Side-chain changes in a nanobody against YbeY

Target, the bacterial rRNA maturation RNase YbeY: MLNIVSSSRYKINRKLVKTVFSEVLTGYGIPDNAIFNLIFVGKKKMKDISAKYKKENVALPVLSFAYNDRMKNPDSESPFGEIFICYPQAVLLAAERQKKVDIIMTQLIKHGIENILK

Starting nanobody, numbered sequentially along the chain: EVQLVESGGGLVQPGRSLTLSCAASGFISGISWMGWYRQAPGKQRELVAAIEGDSTSYADSVKGRFTISRDNAKNSIYLQMNSLRPEDTALYYCAAVRESELFVTYYWGQGTQVTVSS

Predicted starting complex, target first:
């Protein structure tokens, strides 16, 4: 199960995102009811999150959290992980790589999930 | 996968000492930053001590009382907690961070409870 949290001002292809999520979980043999949170944030919020944890004040494109016990009970109400994506940084990355934002978003989400599971 | 397992928590009287241990296993190549966090009831999780290479850092509230150390052969970090106070009561979490160009991933343990009470 993928919980998507975002400001309404961000253009997010939720159908594509859910498809990518399902494909990655299937590839890792993870049940569909495994809980992941995907949160889209701006630069200021991303810097605040980074500072809270490692006391770093940077807005990286992706910040992921892998939680303990993700392999023990797939029916748990606790998330396997959380993925924070800095939407403005993802847009900049897409421009730099001359790709559509949806393509970059797919790659970031896939790799963010893989970092939690691998 | 990355797994972190904490141990060594318990109930102790003020002024006593405890040593916490955290063993890391799984795909830990490329992880150099590790740290201890704590979360008291009704409070936010806070960084207590961190180690990266030969560098250590501490929260002001524990400087001079707590010492973080690492045993690379055992893939483990330790927190020596001396002169414990009731305000040190918390759930203590081990964390590890993997960084790349675009991604920061935090890996968390399950936590070990430290209770300082008469």
């Amino acid at each position: 199960m993928l919980n998507i949290v975002s400001s309404s001002r961000y253009k997010i292809n939720r159908k594509l995102v859910k498809t990518v999520f399902s494909e990655v979980l299937t590839g890792y043999g993870i049940p569909d009811n495994a809980i992941f949170n995907l949160i889209f944030v701006g630069k200021k919020k991303m810097k605040d999150i980074s500072a809270k944890y490692k006391k770093e004040n940077v807005a990286l494109p992706v910040l992921s959290f892998a939680y303990n016990d993700r392999m023990k009970n797939p029916d748990s109400e606790s998330p396997f992980g959380e993925i924070f994506i800095c939407y403005p940084q993802a847009v900049l990355l897409a421009a730099e790589r001359q790709k559509k934002v949806d393509i970059i978003m797919t790659q970031l989400i896939k790799h963010g999930i893989e970092n939690i599971l691998k | 996968e990355v797994q972190l397992v904490e141990s060594g928590g318990g109930l102790v009287q003020p002024g006593r000492s405890l040593t916490l241990s955290c063993a890391a296993s799984g795909f830990i190549s490329g992880i150099s930053w590790m740290g201890w966090y704590r979360q008291a009831p009704g409070k936010q999780r806070e960084l207590v001590a961190a180690i990266e290479g030969d560098s250590t850092s501490y929260a002001d509230s524990v400087k001079g009382r707590f010492t973080i150390s690492r045993d690379n052969a055992k893939n483990s970090i330790y927190l020596q907690m001396n002169s414990l106070r009731p305000e040190d009561t918390a759930l203590y979490y081990c964390a590890a961070v993997r960084e790349s160009e675009l991604f920061v991933t935090y890996y968390w343990g399950q936590g070990t409870q430290v209770t300082v009470s008469s």

All structures and outcomes here are a model's predictions, not laboratory measurements.

1. The first variant changes the starting template's CDR3 by p.Leu102Asp + p.Phe103Ser. Leu102 touches target Pro61 and Leu93, while Phe103 lies against target Val62, Leu108, His111 and Gly112. At first pass, the pair is predicted to hurt binding badly. No reliable binding mode emerges, perhaps because two neighboring hydrophobic side chains disappear at once.

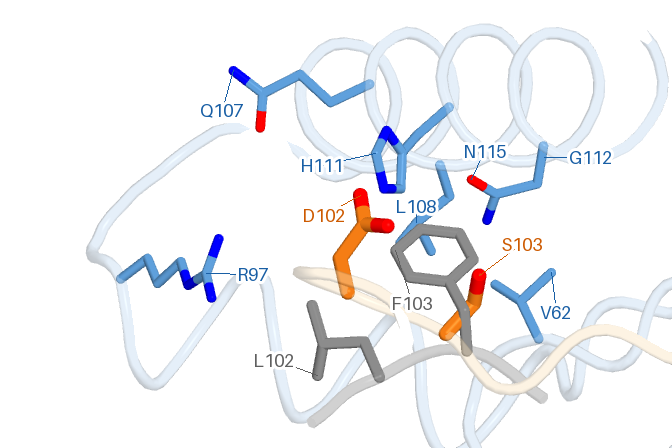
Changes p.Leu102Asp + p.Phe103Ser are overlaid on the template's pose, with old side chains gray, new ones orange, and target residues including Val62 and His111 blue. Only one of the repeated predictions is pictured each time, with dashes for its possible hydrogen bonds; only those that persist from model to model count as bonds in the text.

2. Change p.Phe27Trp enlarges a CDR1 ring that rests on target Lys118. In silico, it should raise affinity, and the variant becomes the template. Trp27 keeps that contact and reaches target Asn115, so the broader ring probably covers more surface. Binder Leu4 also gains a backbone hydrogen bond to target Asn68.

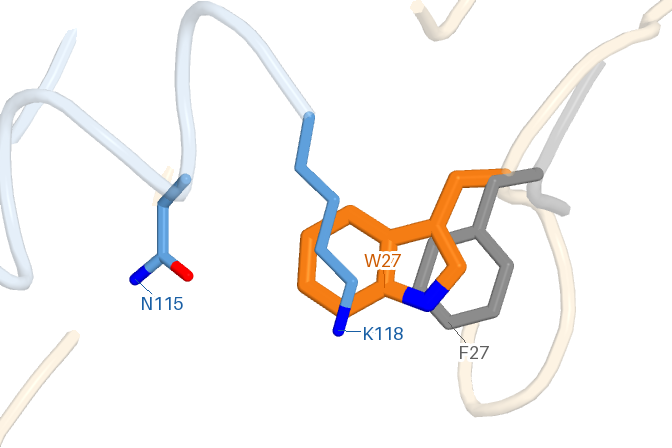
Change p.Phe27Trp is shown beside target Asn115 and Lys118.

3. In p.Gly30Ile + p.Tyr106Phe, the CDR1 glycine has no stable contact, while the CDR3 tyrosine sits among target Tyr53, Lys54, Leu63 and Phe65. The nanobody is expected to be far less able to bind. Phe106 keeps those neighbors, but binder Trp27 loses target Asn115. A branched residue replacing flexible glycine may distort CDR1, though neither change is isolated here.

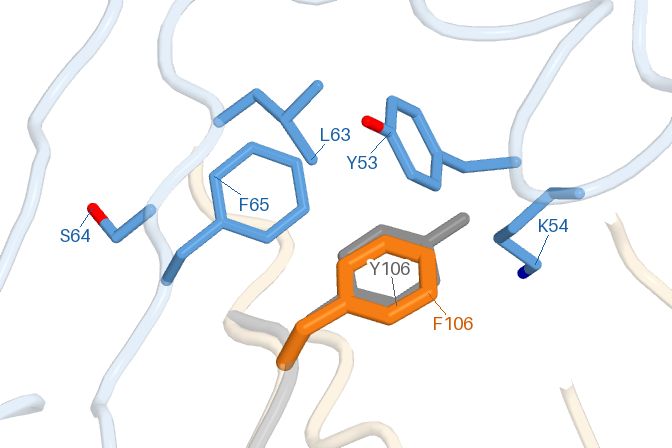
Change p.Tyr106Phe appears with target Tyr53, Lys54, Leu63 and Phe65.

4. Variant p.Glu52Lys + p.Phe103Ser alters a CDR2 glutamate with no lasting contact and the ring lying on target Val62, Leu108, His111 and Gly112. It is a predicted improvement, and both changes enter the template. Ser103 still touches target Val62 and now hydrogen-bonds to His111. That bond may offset the lost packing, but the charge reversal could also contribute.

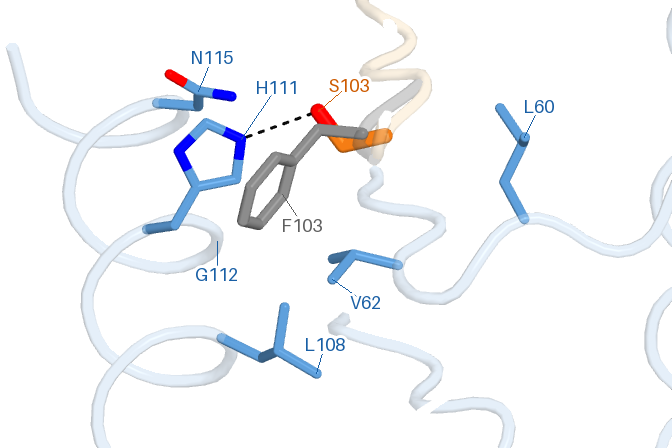
Change p.Phe103Ser is drawn with target Val62, Leu108 and His111.

5. In p.Glu99Gln + p.Ser103Phe, the CDR3 glutamate forms a salt bridge with target Lys54, and the serine bonds to target His111. By the model's reckoning, the variant binds far more weakly than the template. It cannot be placed with confidence. Since earlier templates accommodate Phe103, suspicion falls on the lost charge, although both changes may matter.

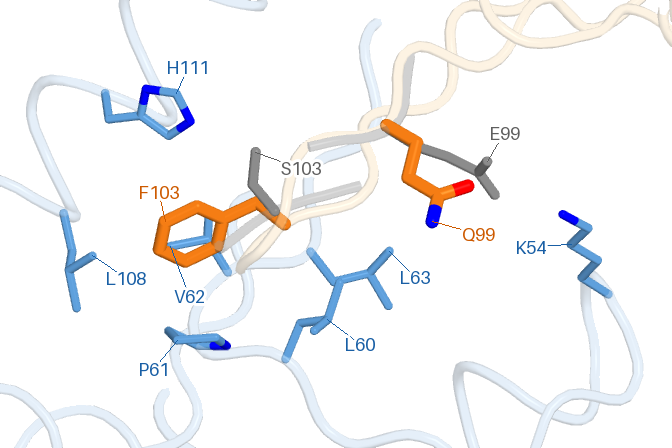
Changes p.Glu99Gln + p.Ser103Phe are overlaid on the template's pose near target Lys54, Val62 and His111.

6. Change p.Tyr107His replaces a CDR3 tyrosine that touches target Ala66 and Asn115 and hydrogen-bonds to the latter's backbone. As modelled, it seems to hurt binding severely. His107 retains only the alanine contact, probably because it is too short to span the gap. Binder Glu1 also loses its backbone bond to target Lys118.

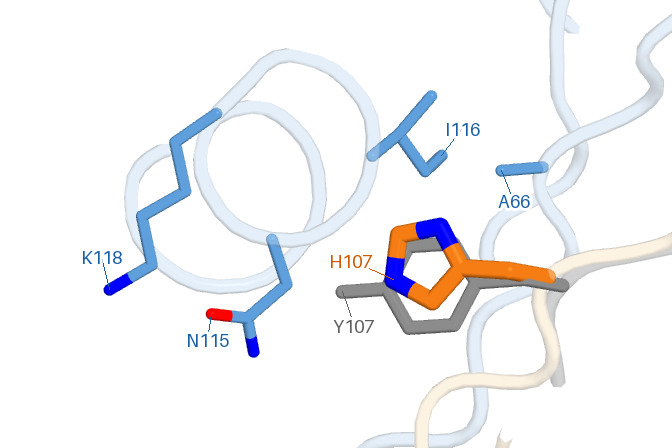
Change p.Tyr107His appears beside target Ala66, Asn115 and Lys118.

7. Change p.Ser103Arg replaces the serine lying between target Val62 and His111. In silico, it should lower affinity sharply. No trustworthy placement is found, so new contacts are unknown. A long, charged side chain plausibly fits poorly between the target's strand and helix.

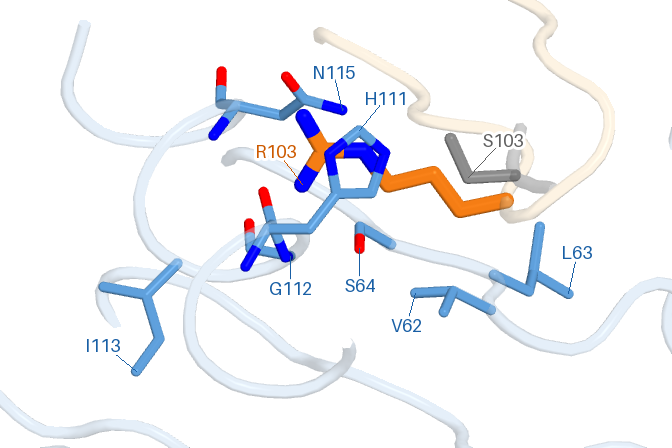
Change p.Ser103Arg is overlaid on the template's pose near target Val62, His111 and Asn115.

8. Variant p.Ser103Thr + p.Tyr106Met alters that same serine and the tyrosine now touching target Tyr53, Leu63 and Phe65. It is predicted to leave the nanobody much less able to bind. Thr103 preserves the bond to target His111, whereas Met106 loses target Leu63. A flexible chain may fill this site less well than a ring, though threonine's extra methyl could share the blame.

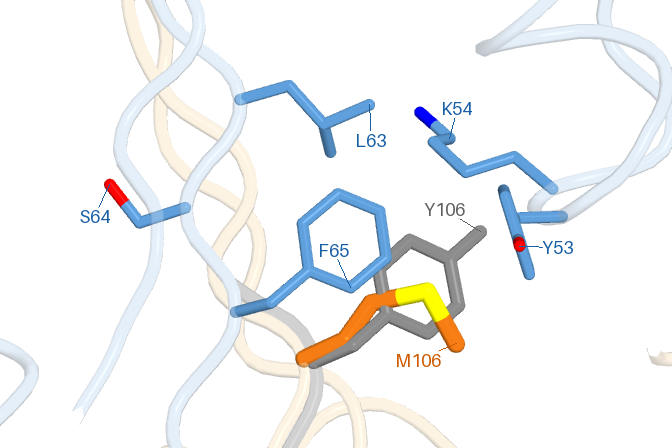
Change p.Tyr106Met is shown among target Tyr53, Leu63 and Phe65.

9. Change p.Trp33Leu shrinks a CDR1 residue lying against target Lys54. It is likely a setback for predicted binding. Leu33 makes no persistent contact, although binder Tyr106 now touches the lysine. The broad indole probably covers lysine's hydrocarbon stem in a way leucine cannot.

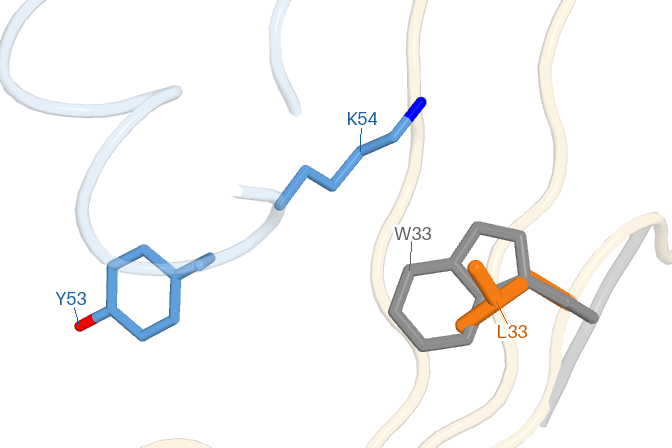
Change p.Trp33Leu appears with target Tyr53 and Lys54.

10. In p.Thr105Ala + p.Tyr106Arg, the threonine touches target Ser64 and hydrogen-bonds to Asn115, while the tyrosine meets target Tyr53, Leu63 and Phe65. The model rates this a much weaker binder than the template. Its placement is uncertain, possibly because the pair both removes a hydrogen bond and brings charge to a hydrophobic patch.

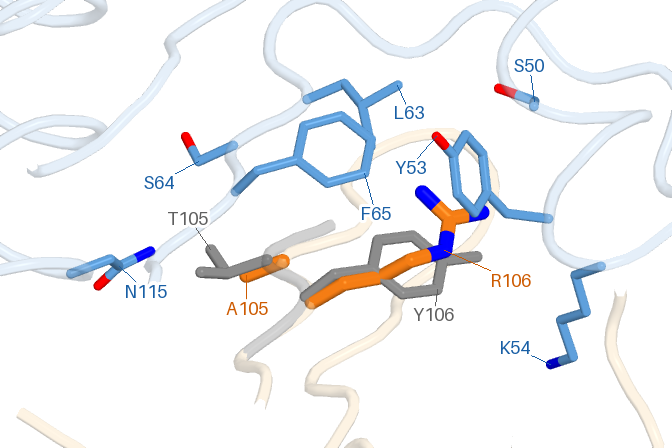
Changes p.Thr105Ala + p.Tyr106Arg are overlaid on the template's pose near target Tyr53, Phe65 and Asn115.

11. Change p.Tyr106Gln alone replaces the ring against target Tyr53, Leu63 and Phe65. On a quick reading of the prediction, it hurts binding greatly. Gln106 keeps the backbone bonds to target Ser64 and Ala66 and adds a hydrogen bond to target Lys55, but loses Leu63. The polar contact apparently cannot repay the lost hydrophobic packing.

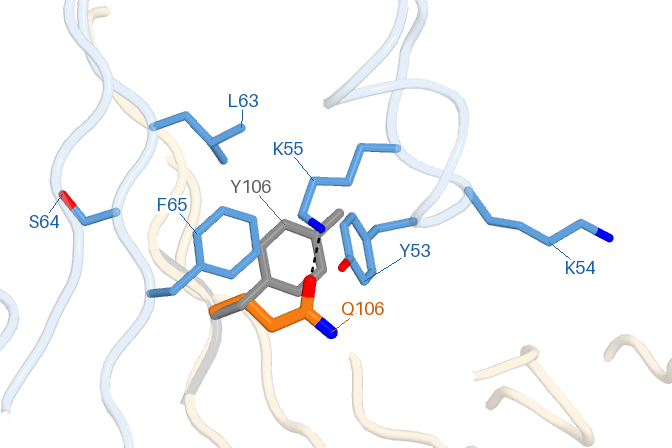
Change p.Tyr106Gln is drawn with target Tyr53, Lys55, Leu63 and Phe65.

12. In p.Ser100Thr + p.Val104Thr, the serine grazes target Leu60 and His111, while the valine touches target Leu63 and pairs its backbone with Val62 and Ser64. Computed affinity falls steeply. The nanobody shifts, leaving Thr100 without a stable partner and Thr104 just brushing target Ser64. Threonine resembles valine in shape, so polarity at 104 is a plausible cause, though it is not tested alone.

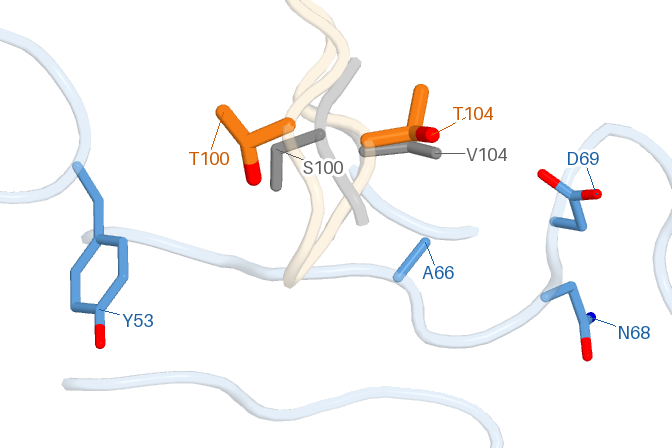
Changes p.Ser100Thr + p.Val104Thr are shown with the template overlaid on the variant's pose, near target Tyr53, Ala66, Asn68 and Asp69.

13. Change p.Tyr106Phe removes the hydroxyl from the ring touching target Tyr53, Leu63 and Phe65. The variant is expected to bind better and becomes the template. Phe106 adds target Lys54 to those contacts, and binder Val104 gains target Lys54 and Leu60, suggesting a snugger fit. This points to p.Gly30Ile as the liability in variant 3, although the templates differ.

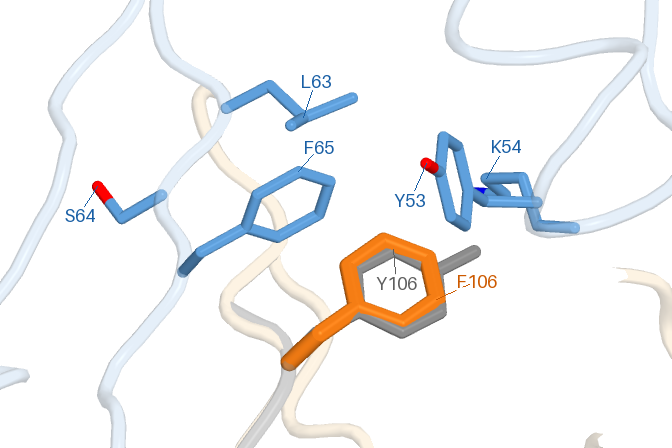
Change p.Tyr106Phe is shown among target Tyr53, Lys54, Leu63 and Phe65.

14. Variant p.Ser103Thr + p.Val104Ile enlarges the serine bonded to target His111 and the valine touching target Lys54, Leu60 and Leu63. It is likely a large setback in modelled binding. Thr103 loses the hydrogen bond, and Ile104 loses target Leu63. Since threonine keeps that bond in variant 8, the combined bulk may be the problem.

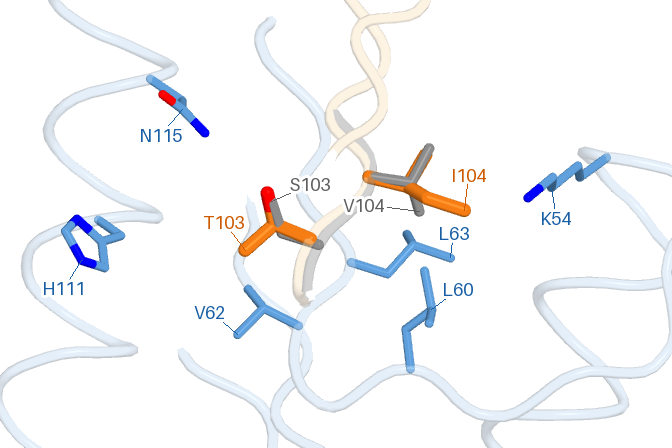
Changes p.Ser103Thr + p.Val104Ile appear with target Leu60, Val62, Leu63 and His111.

15. Variant p.Trp33Leu + p.Phe106Ile replaces two rings that touch target Lys54. By the model's reckoning, it binds more weakly than the template. Neither replacement reaches the lysine, though Ile106 keeps target Tyr53, Leu63 and Phe65, and nearby framework contacts rearrange. Because p.Trp33Leu is unfavorable alone, isoleucine's own effect is unclear.

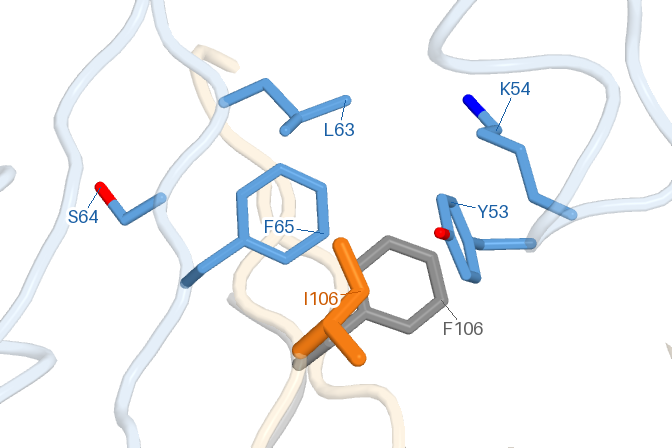
Change p.Phe106Ile is drawn with target Tyr53, Lys54, Leu63 and Phe65.

16. Change p.Glu101Ser replaces a CDR3 glutamate that only skims target Leu60 and Pro61. In the prediction it seems roughly binding-neutral, and the template stays. Ser101 is equally peripheral, which probably explains why losing the charge matters little.

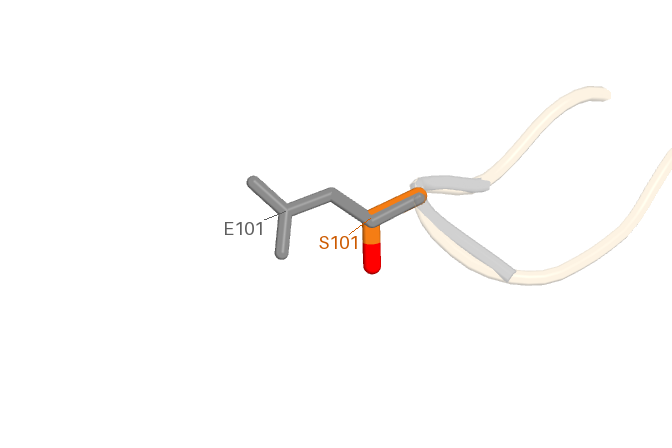
Change p.Glu101Ser is shown with no target residue near enough to draw.

The best design carries p.Phe27Trp + p.Glu52Lys + p.Phe103Ser + p.Tyr106Phe. Its interface is confidently modelled, and it is predicted to bind far better than the starting nanobody.

Final sequence: EVQLVESGGGLVQPGRSLTLSCAASGWISGISWMGWYRQAPGKQRELVAAIKGDSTSYADSVKGRFTISRDNAKNSIYLQMNSLRPEDTALYYCAAVRESELSVTFYWGQGTQVTVSS

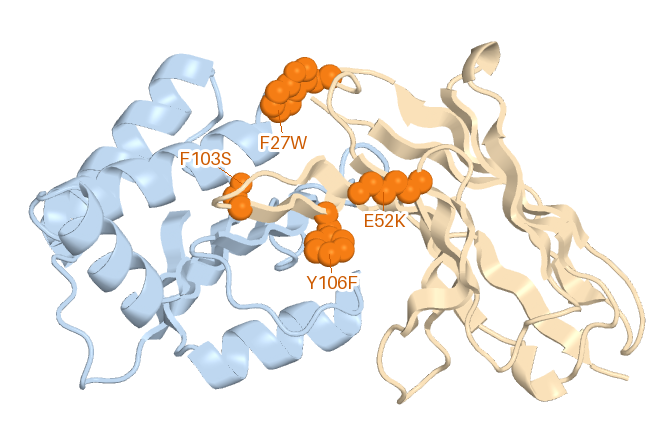
The final complex shows the target in pale blue and the binder in pale orange, with side chains that differ from the start as orange spheres.

The predictions favor a CDR3 that pairs, backbone to backbone, with the target strand from Val62 to Ala66. Along it, they favor hydrophobic Leu102, compact Val104, and a nonpolar ring at 106 against target Tyr53, Leu63 and Phe65. Between and beside these, the hydroxyl-bearing binder residues Ser103, Thr105 and Tyr107 hydrogen-bond to target His111 or Asn115. The preferences at 102, 104 and 105 rest only on paired changes, as does that for binder Lys52. Around this core, binder Trp27 covers target Asn115 and Lys118, while binder Trp33 and Glu99 offer target Lys54 a broad ring and a negative charge.

The predictions argue against arginine at binder position 103, glutamine at 106, histidine at 107 and leucine at 33. More tentatively, they discourage a bulky residue at 30, loss of charge at 99, and added polarity or size at 104.